Fitting a nanobody to a bacterial periplasmic sensor

A lone histidine sits among the alanines, leucines and charged side chains of a mostly helical site on a periplasmic heavy metal sensor from Piscinibacter gummiphilus. That site is our target, and the binder is a nanobody of 120 residues. None of these binders has been made or assayed, so every structure and binding effect is a computed prediction.

The target sequence: MALAVGLATGCSAWRHTPEQKMAHELQALQQAVPQHVTDPARAARLSEAIRGLDTDLTEFRREFTTMREDLRAANARPDVTRPELEQLIDGYDTRRKALRTRVLARHAEMIAATTADEWAALAKHERKALSAAME

The starting nanobody: QVQLQESGGGLVQAGGSLRLSCAASGSTFSILLMGWYRQAPGKEREFVAGILSNGITLYADSVKGRFTISRDNDTVYLQMNSLKPEDTAVYYCAADVESPAGGGVGYMYWGQGTQVTVSS

The predicted pose of the binder on its target:
Amino acid sequence: MALAVGLATGCSAWRHTPEQKMAHELQALQQAVPQHVTDPARAARLSEAIRGLDTDLTEFRREFTTMREDLRAANARPDVTRPELEQLIDGYDTRRKALRTRVLARHAEMIAATTADEWAALAKHERKALSAAME
Amino acid sequence: QVQLQESGGGLVQAGGSLRLSCAASGSTFSILLMGWYRQAPGKEREFVAGILSNGITLYADSVKGRFTISRDNDTVYLQMNSLKPEDTAVYYCAADVESPAGGGVGYMYWGQGTQVTVSS
Repeated sequence: MALAVGLATGCSAWRHTPEQKMAHELQALQQAVPQHVTDPARAARLSEAIRGLDTDLTEFRREFTTMREDLRAANARPDVTRPELEQLIDGYDTRRKALRTRVLARHAEMIAATTADEWAALAKHERKALSAAME
Repeated sequence: QVQLQESGGGLVQAGGSLRLSCAASGSTFSILLMGWYRQAPGKEREFVAGILSNGITLYADSVKGRFTISRDNDTVYLQMNSLKPEDTAVYYCAADVESPAGGGVGYMYWGQGTQVTVSS
């Protein structure tokens, strides 16, 4: 059965992977919006910023995983050179910095859409999602 | 730990201007965003303006076009023009500081607040 196969391969991973933990906290953040932010226009702005953050962090995780795979493959080659490794690392660093700028902008959008008390109640979910993204 | 020192509040007539300043100090820290909130009597403390570490600014809709935030190193300024009685509030400097462990957003730190009163 397709369900049984999915459970056998992913049960432990989906509960504990950085991607799954990240997604859980972003979902919790989205679900908490109507519980804390009563103004419909501000709630809509906040939910849109959270969706953008979700997209940005998902891209970051994919690029981080790709970088690790690329470095492992390059380093396993007996003919790899230092300039070759440095170029690979520099390329990922440039993309990571650009992604970090987008994430910071999303963070600021969420702060701007909330009162201090509203954000204090929500901020833990963002912190946990960002922490998971860096695992 | 970050310490925030505000200055520049006071009493001003409607239509007038004030300039608030906030200096951040303390041991090792990395500030991701500095900005201003305000709290009028009986109201929630609301976001006013902020400036990110990369220079991007953001403003509440109620102050766009009238207030300008700027930054010089670890000091942030809020130029408030065309002041209205509804701008009357305690203004708080806020700093969003990266966690000492690194790798993520940190925690919000607050100044003691400075009173702005706009009379009719």

Numbering runs sequentially along each chain and follows no antibody scheme. The histidine is the target's H107, and in the starting model it meets D96 and V105 of the binder's CDR3 loop. The binder's CDR1 and CDR2 lie against the target's L104 and A108, while its framework covers the stretch from I111 to A116. Each candidate carries one or more swaps in the binder and is compared with the reference, the best design up to that point.

If N54H+Y107R were adopted, would it be worth keeping? No, predicted binding falls sharply. In CDR2, N54 only grazes the target's T101 and L104, and histidine still only grazes L104. In CDR3, Y107 rests against the target's R127, whereas arginine finds no lasting partner. Trading a ring for a positive charge beside another arginine is a plausible cause, but the swaps come together, so neither can take the blame alone.

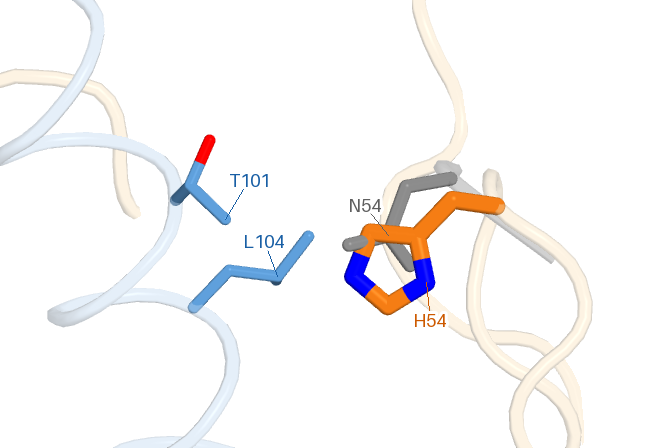
N54H near the target's T101 and L104, with the old side chain in gray, the new one in orange and target residues in blue. Only one of the repeated predictions is pictured each time, with dashes for its possible hydrogen bonds; the text goes by what most predictions agree on, which may be fewer bonds.

True or false: D96N makes the nanobody a weaker binder? True, it is predicted to be weaker. The binder's D96 lies against the target's H107 and hydrogen-bonds to it, and asparagine does both as well, so the contacts do not explain the drop. A charged carboxylate may be a better partner for histidine than a neutral amide in this setting.

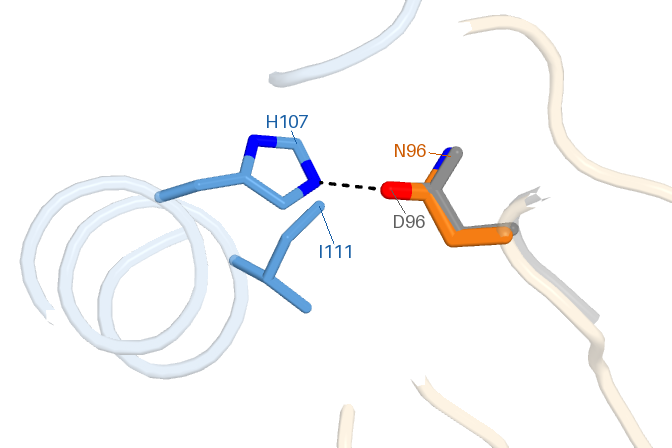
D96N with the target's H107 and I111.

Does binding survive L32F+L52I intact? No, it weakens greatly in the prediction. L32 in CDR1 brushes the target's L104, and L52 in CDR2 sits against L104 and A108. The candidate cannot be placed reliably on the target, so we have no new contacts to read. Both swaps stay hydrophobic, which suggests a problem of shape: phenylalanine is bulkier, and isoleucine branches closer to the backbone.

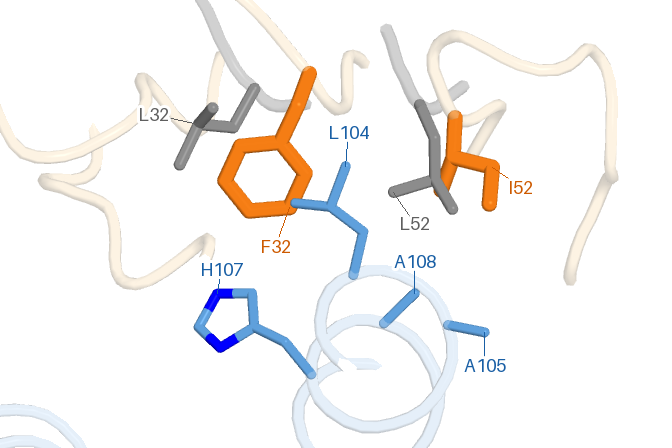
L32F+L52I with the target's L104, A105, H107 and A108.

What would you expect L58G+V105R to do to binding strength, if anything? It probably weakens it a great deal, by the computation. L58 in CDR2 covers the target's A108, and V105 in CDR3 nestles against H107, R127 and L130. No dependable arrangement emerges for the new complex. Glycine removes a hydrophobic side chain, and arginine brings a long, positive one toward the target's R127. Either could be responsible.

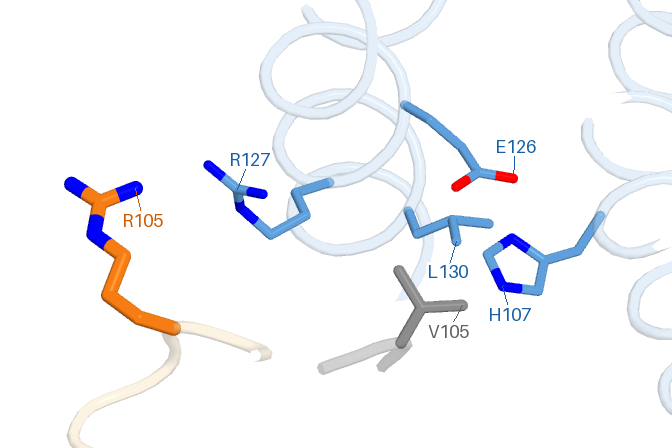
V105R, overlaid on the earlier design's pose, with the target's H107, E126, R127 and L130.

Suppose someone claims that the L33Q candidate and the reference bind about equally. Is that true? No, the candidate is predicted to bind far worse. L33 in CDR1 presses on the target's A108, and with glutamine the binding orientation becomes uncertain. Alanine's methyl group offers an amide no hydrogen bond, so leucine's nonpolar, closely fitting shape probably matters here.

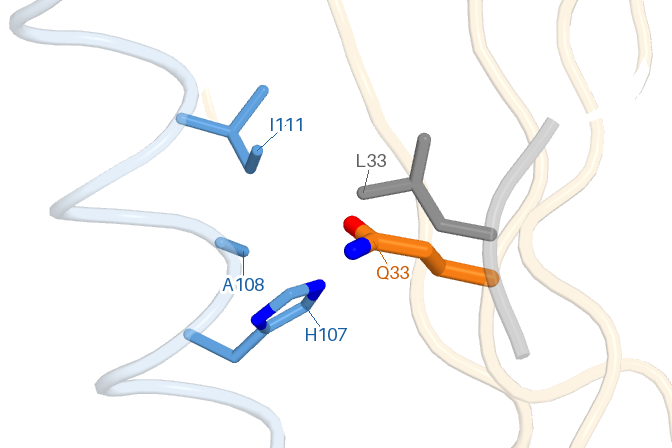
L33Q with the target's H107, A108 and I111.

Would G106F be worth adopting for the sake of binding? Yes, predicted binding improves, and this candidate becomes the reference. The CDR3 glycine only skims the target's R127, but phenylalanine lays its ring against L104, H107 and L130. The neighbors adjust: the binder's D96 gains contact with I111, while its L33, F47 and L52 lose contact with A108, I111 and L104 respectively. Covering that largely hydrophobic patch apparently outweighs the losses.

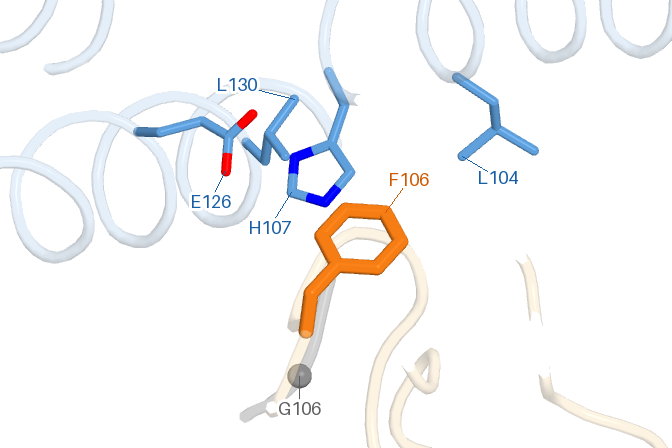
G106F with the target's L104, H107, E126 and L130.

Is it true or false that I56R weakens binding? False, the modelled binding is stronger, and the reference now carries both G106F and I56R. In CDR2, I56 has no consistent contact with the target. Arginine reaches the target's E109, lies along it and forms a salt bridge. The gain could come from that pairing, from removing an idle hydrophobic side chain, or from both.

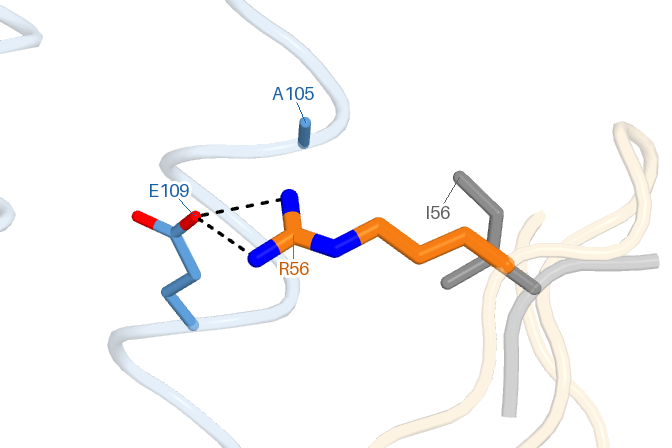
I56R with the target's A105 and E109.

Does binding come through L33F+G104S unharmed? No, it is predicted to weaken severely. In the current reference the binder's L33 is back against the target's A108, and its G104, in CDR3, lightly touches R127, L130 and M134. The candidate has no trustworthy placement. A ring may be too large for the space leucine occupies, though we cannot separate that from the effect of the serine.

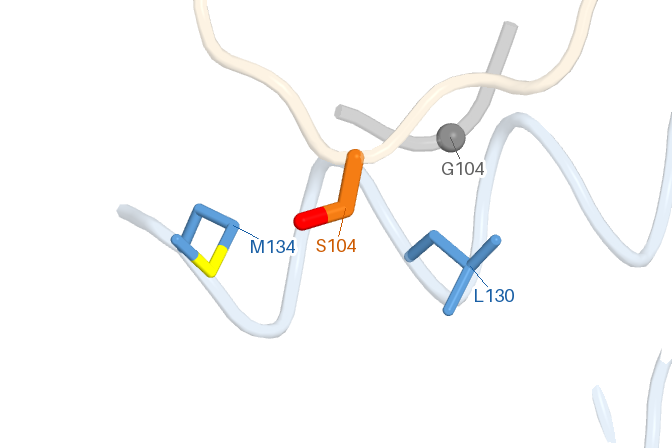
G104S with the target's L130 and M134.

What do you expect from D96F+E98M? Much weaker binding is the prediction. These CDR3 acids both have partners on the target: D96 hydrogen-bonds to H107 and touches I111, and E98 forms a salt bridge with R100. With both replaced, the model settles on no convincing complex. Neither new side chain can reproduce those polar interactions, a likely reason for the loss, although their shares are unknown.

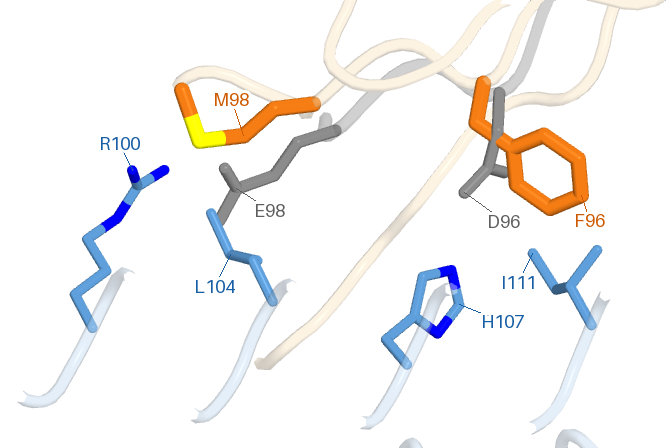
D96F+E98M, overlaid on the earlier design's pose, with the target's R100, L104, H107 and I111.

The L33P candidate and the reference bind about equally: true or false? False, the computed binding is far worse. Once more the leucine over the target's A108 is gone, and the docking is uncertain. Proline is nonpolar, but it is short and constrains the backbone. Taken with glutamine and phenylalanine, it suggests that this CDR1 position needs leucine's shape as well as its hydrophobicity.

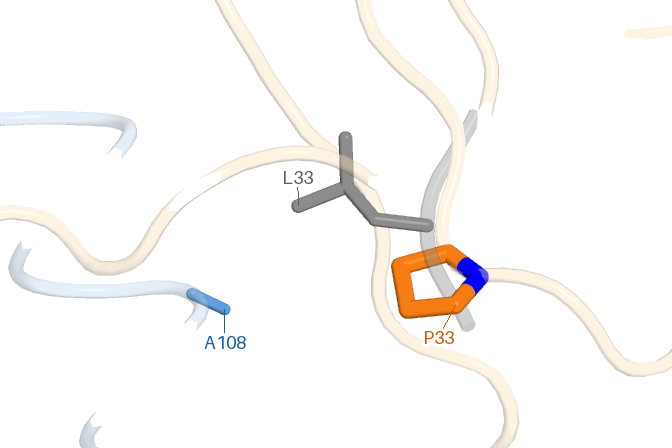
L33P, overlaid on the earlier design's pose, with the target's A108.

If we took up G103S+G104Y, would it earn its place? Yes, binding is predicted to improve, and both swaps join the reference. The binder's G103 grazes the target's M134, and serine makes no regular contact. Its G104 has only glancing contacts, whereas tyrosine spreads across the target's R100, V103, L104, L130 and M134. The binder's V105 meanwhile lets go of R127. A broad ring suits those hydrophobic side chains and the arginine's hydrocarbon stem, so tyrosine is the likelier contributor, but it is never tried alone.

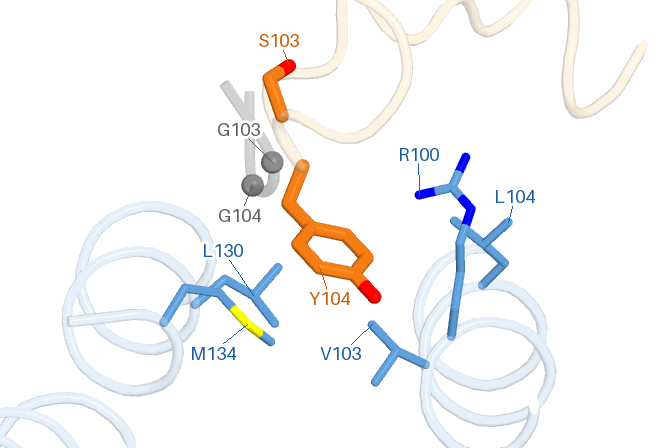
G103S+G104Y with the target's R100, V103, L104, L130 and M134.

True or false: R56P makes for a weaker binder? False, predicted binding barely shifts, and the reference keeps its arginine. Proline gives up the salt bridge and packing with the target's E109, and the binder's L33 slips off A108. The contacts do not explain why this costs so little. Perhaps the earlier gain owed something to removing isoleucine, or the enlarged CDR3 contact now makes the bridge dispensable.

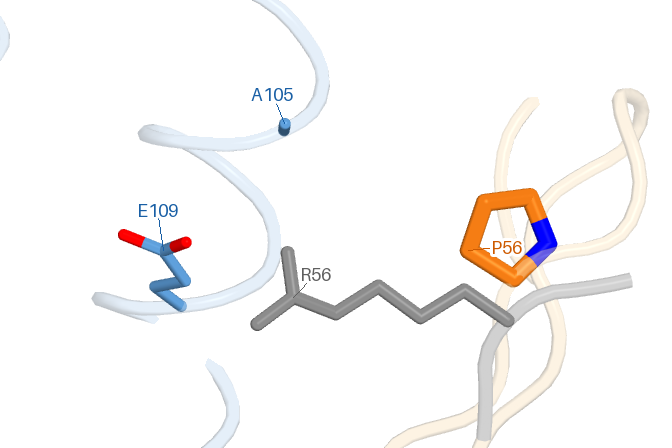
R56P with the target's A105 and E109.

Does binding hold up under E98W? No, it drops steeply in the model. Tryptophan lies against the target's R100 and L104, but the glutamate's salt bridge to R100 is gone, and the binder's Y104 loses its contact with L104. New packing seems a poor trade when it removes a charge pair and competes with a neighbor. The earlier D96F+E98M candidate, which also lacks this glutamate, fits that reading.

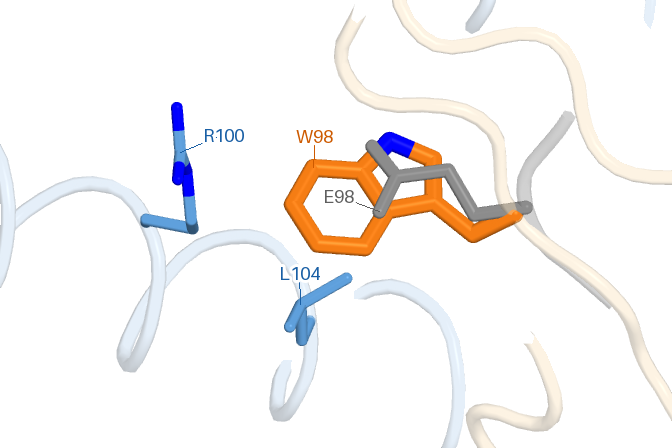
E98W with the target's R100 and L104.

What, if anything, would you expect G102D to do to binding? Probably nothing, according to the prediction, so the reference stands. This CDR3 glycine just brushes the target's R100, and aspartate holds no stable contact at all. An acid near an arginine may look promising, but no salt bridge forms here.

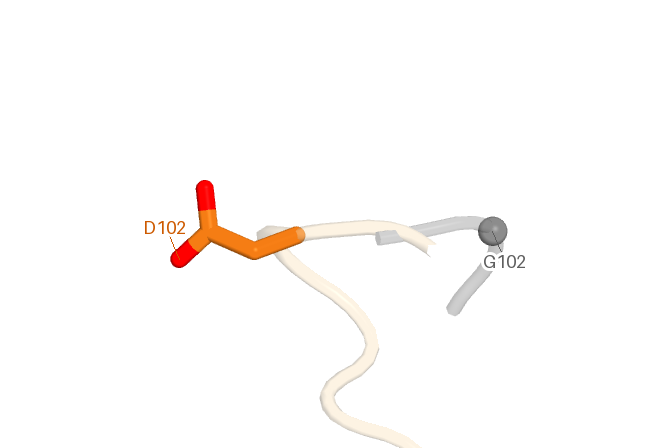
G102D, with the old binder overlaid on the new pose and no target residue close enough to be drawn.

Is it fair to claim that D96N, made in the present reference, leaves binding about equal? Yes, the two are predicted to bind about equally, and D96 stays. Asparagine keeps the hydrogen bond to the target's H107 and the contact with I111, while the binder's L33 shifts from A108 to I111. The same swap is harmful in the starting design, so background matters. The added aromatic packing may make the charge less important.

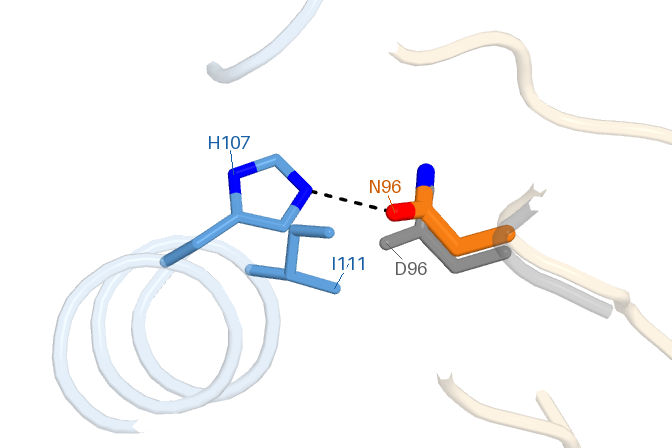
D96N with the target's H107 and I111.

The best design overall is therefore I56R+G103S+G104Y+G106F. It is predicted to bind far better than the start, and its interface is modelled with confidence.

Its sequence: QVQLQESGGGLVQAGGSLRLSCAASGSTFSILLMGWYRQAPGKEREFVAGILSNGRTLYADSVKGRFTISRDNDTVYLQMNSLKPEDTAVYYCAADVESPAGSYVFYMYWGQGTQVTVSS

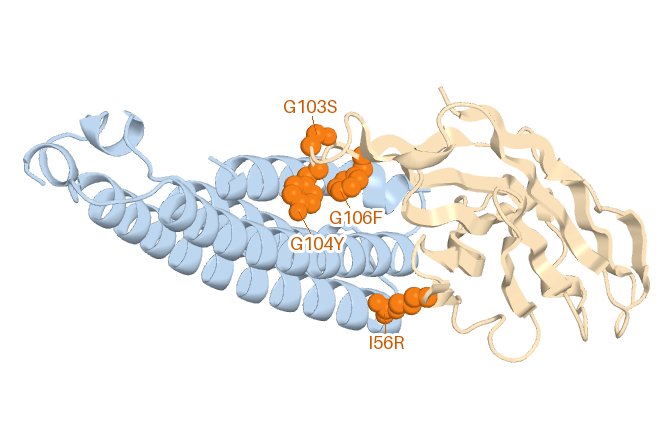
The whole final complex, with the target in pale blue, the binder in pale orange and the side chains that differ from the start as orange spheres.

What, then, does this target want? The predictions favor aromatic rings at binder positions 104 and 106, covering the target's hydrophobic surface around V103, L104, H107, L130 and M134. They favor glutamate at binder position 98, paired with the target's R100, and a hydrogen-bonding partner for H107 at 96, where aspartate is the safer choice. Over the target's A108 they favor leucine at binder position 33, with L52 and L58 best left beside it. Arginine at 56 suits the target's E109, though proline does about as well in the later background.

The framework contacts are never varied, but they persist in the final model: the binder's Y37, R45 and W110 meet the target's A116, with R45 bonding backbone to backbone, while its E44 meets T115 and its F47 meets A112. The predictions argue against changing the shape or polarity of the binder's L33 and against trading its E98 salt bridge for bulk. More tentatively, since those swaps come in pairs, they discourage placing arginine near the target's R127.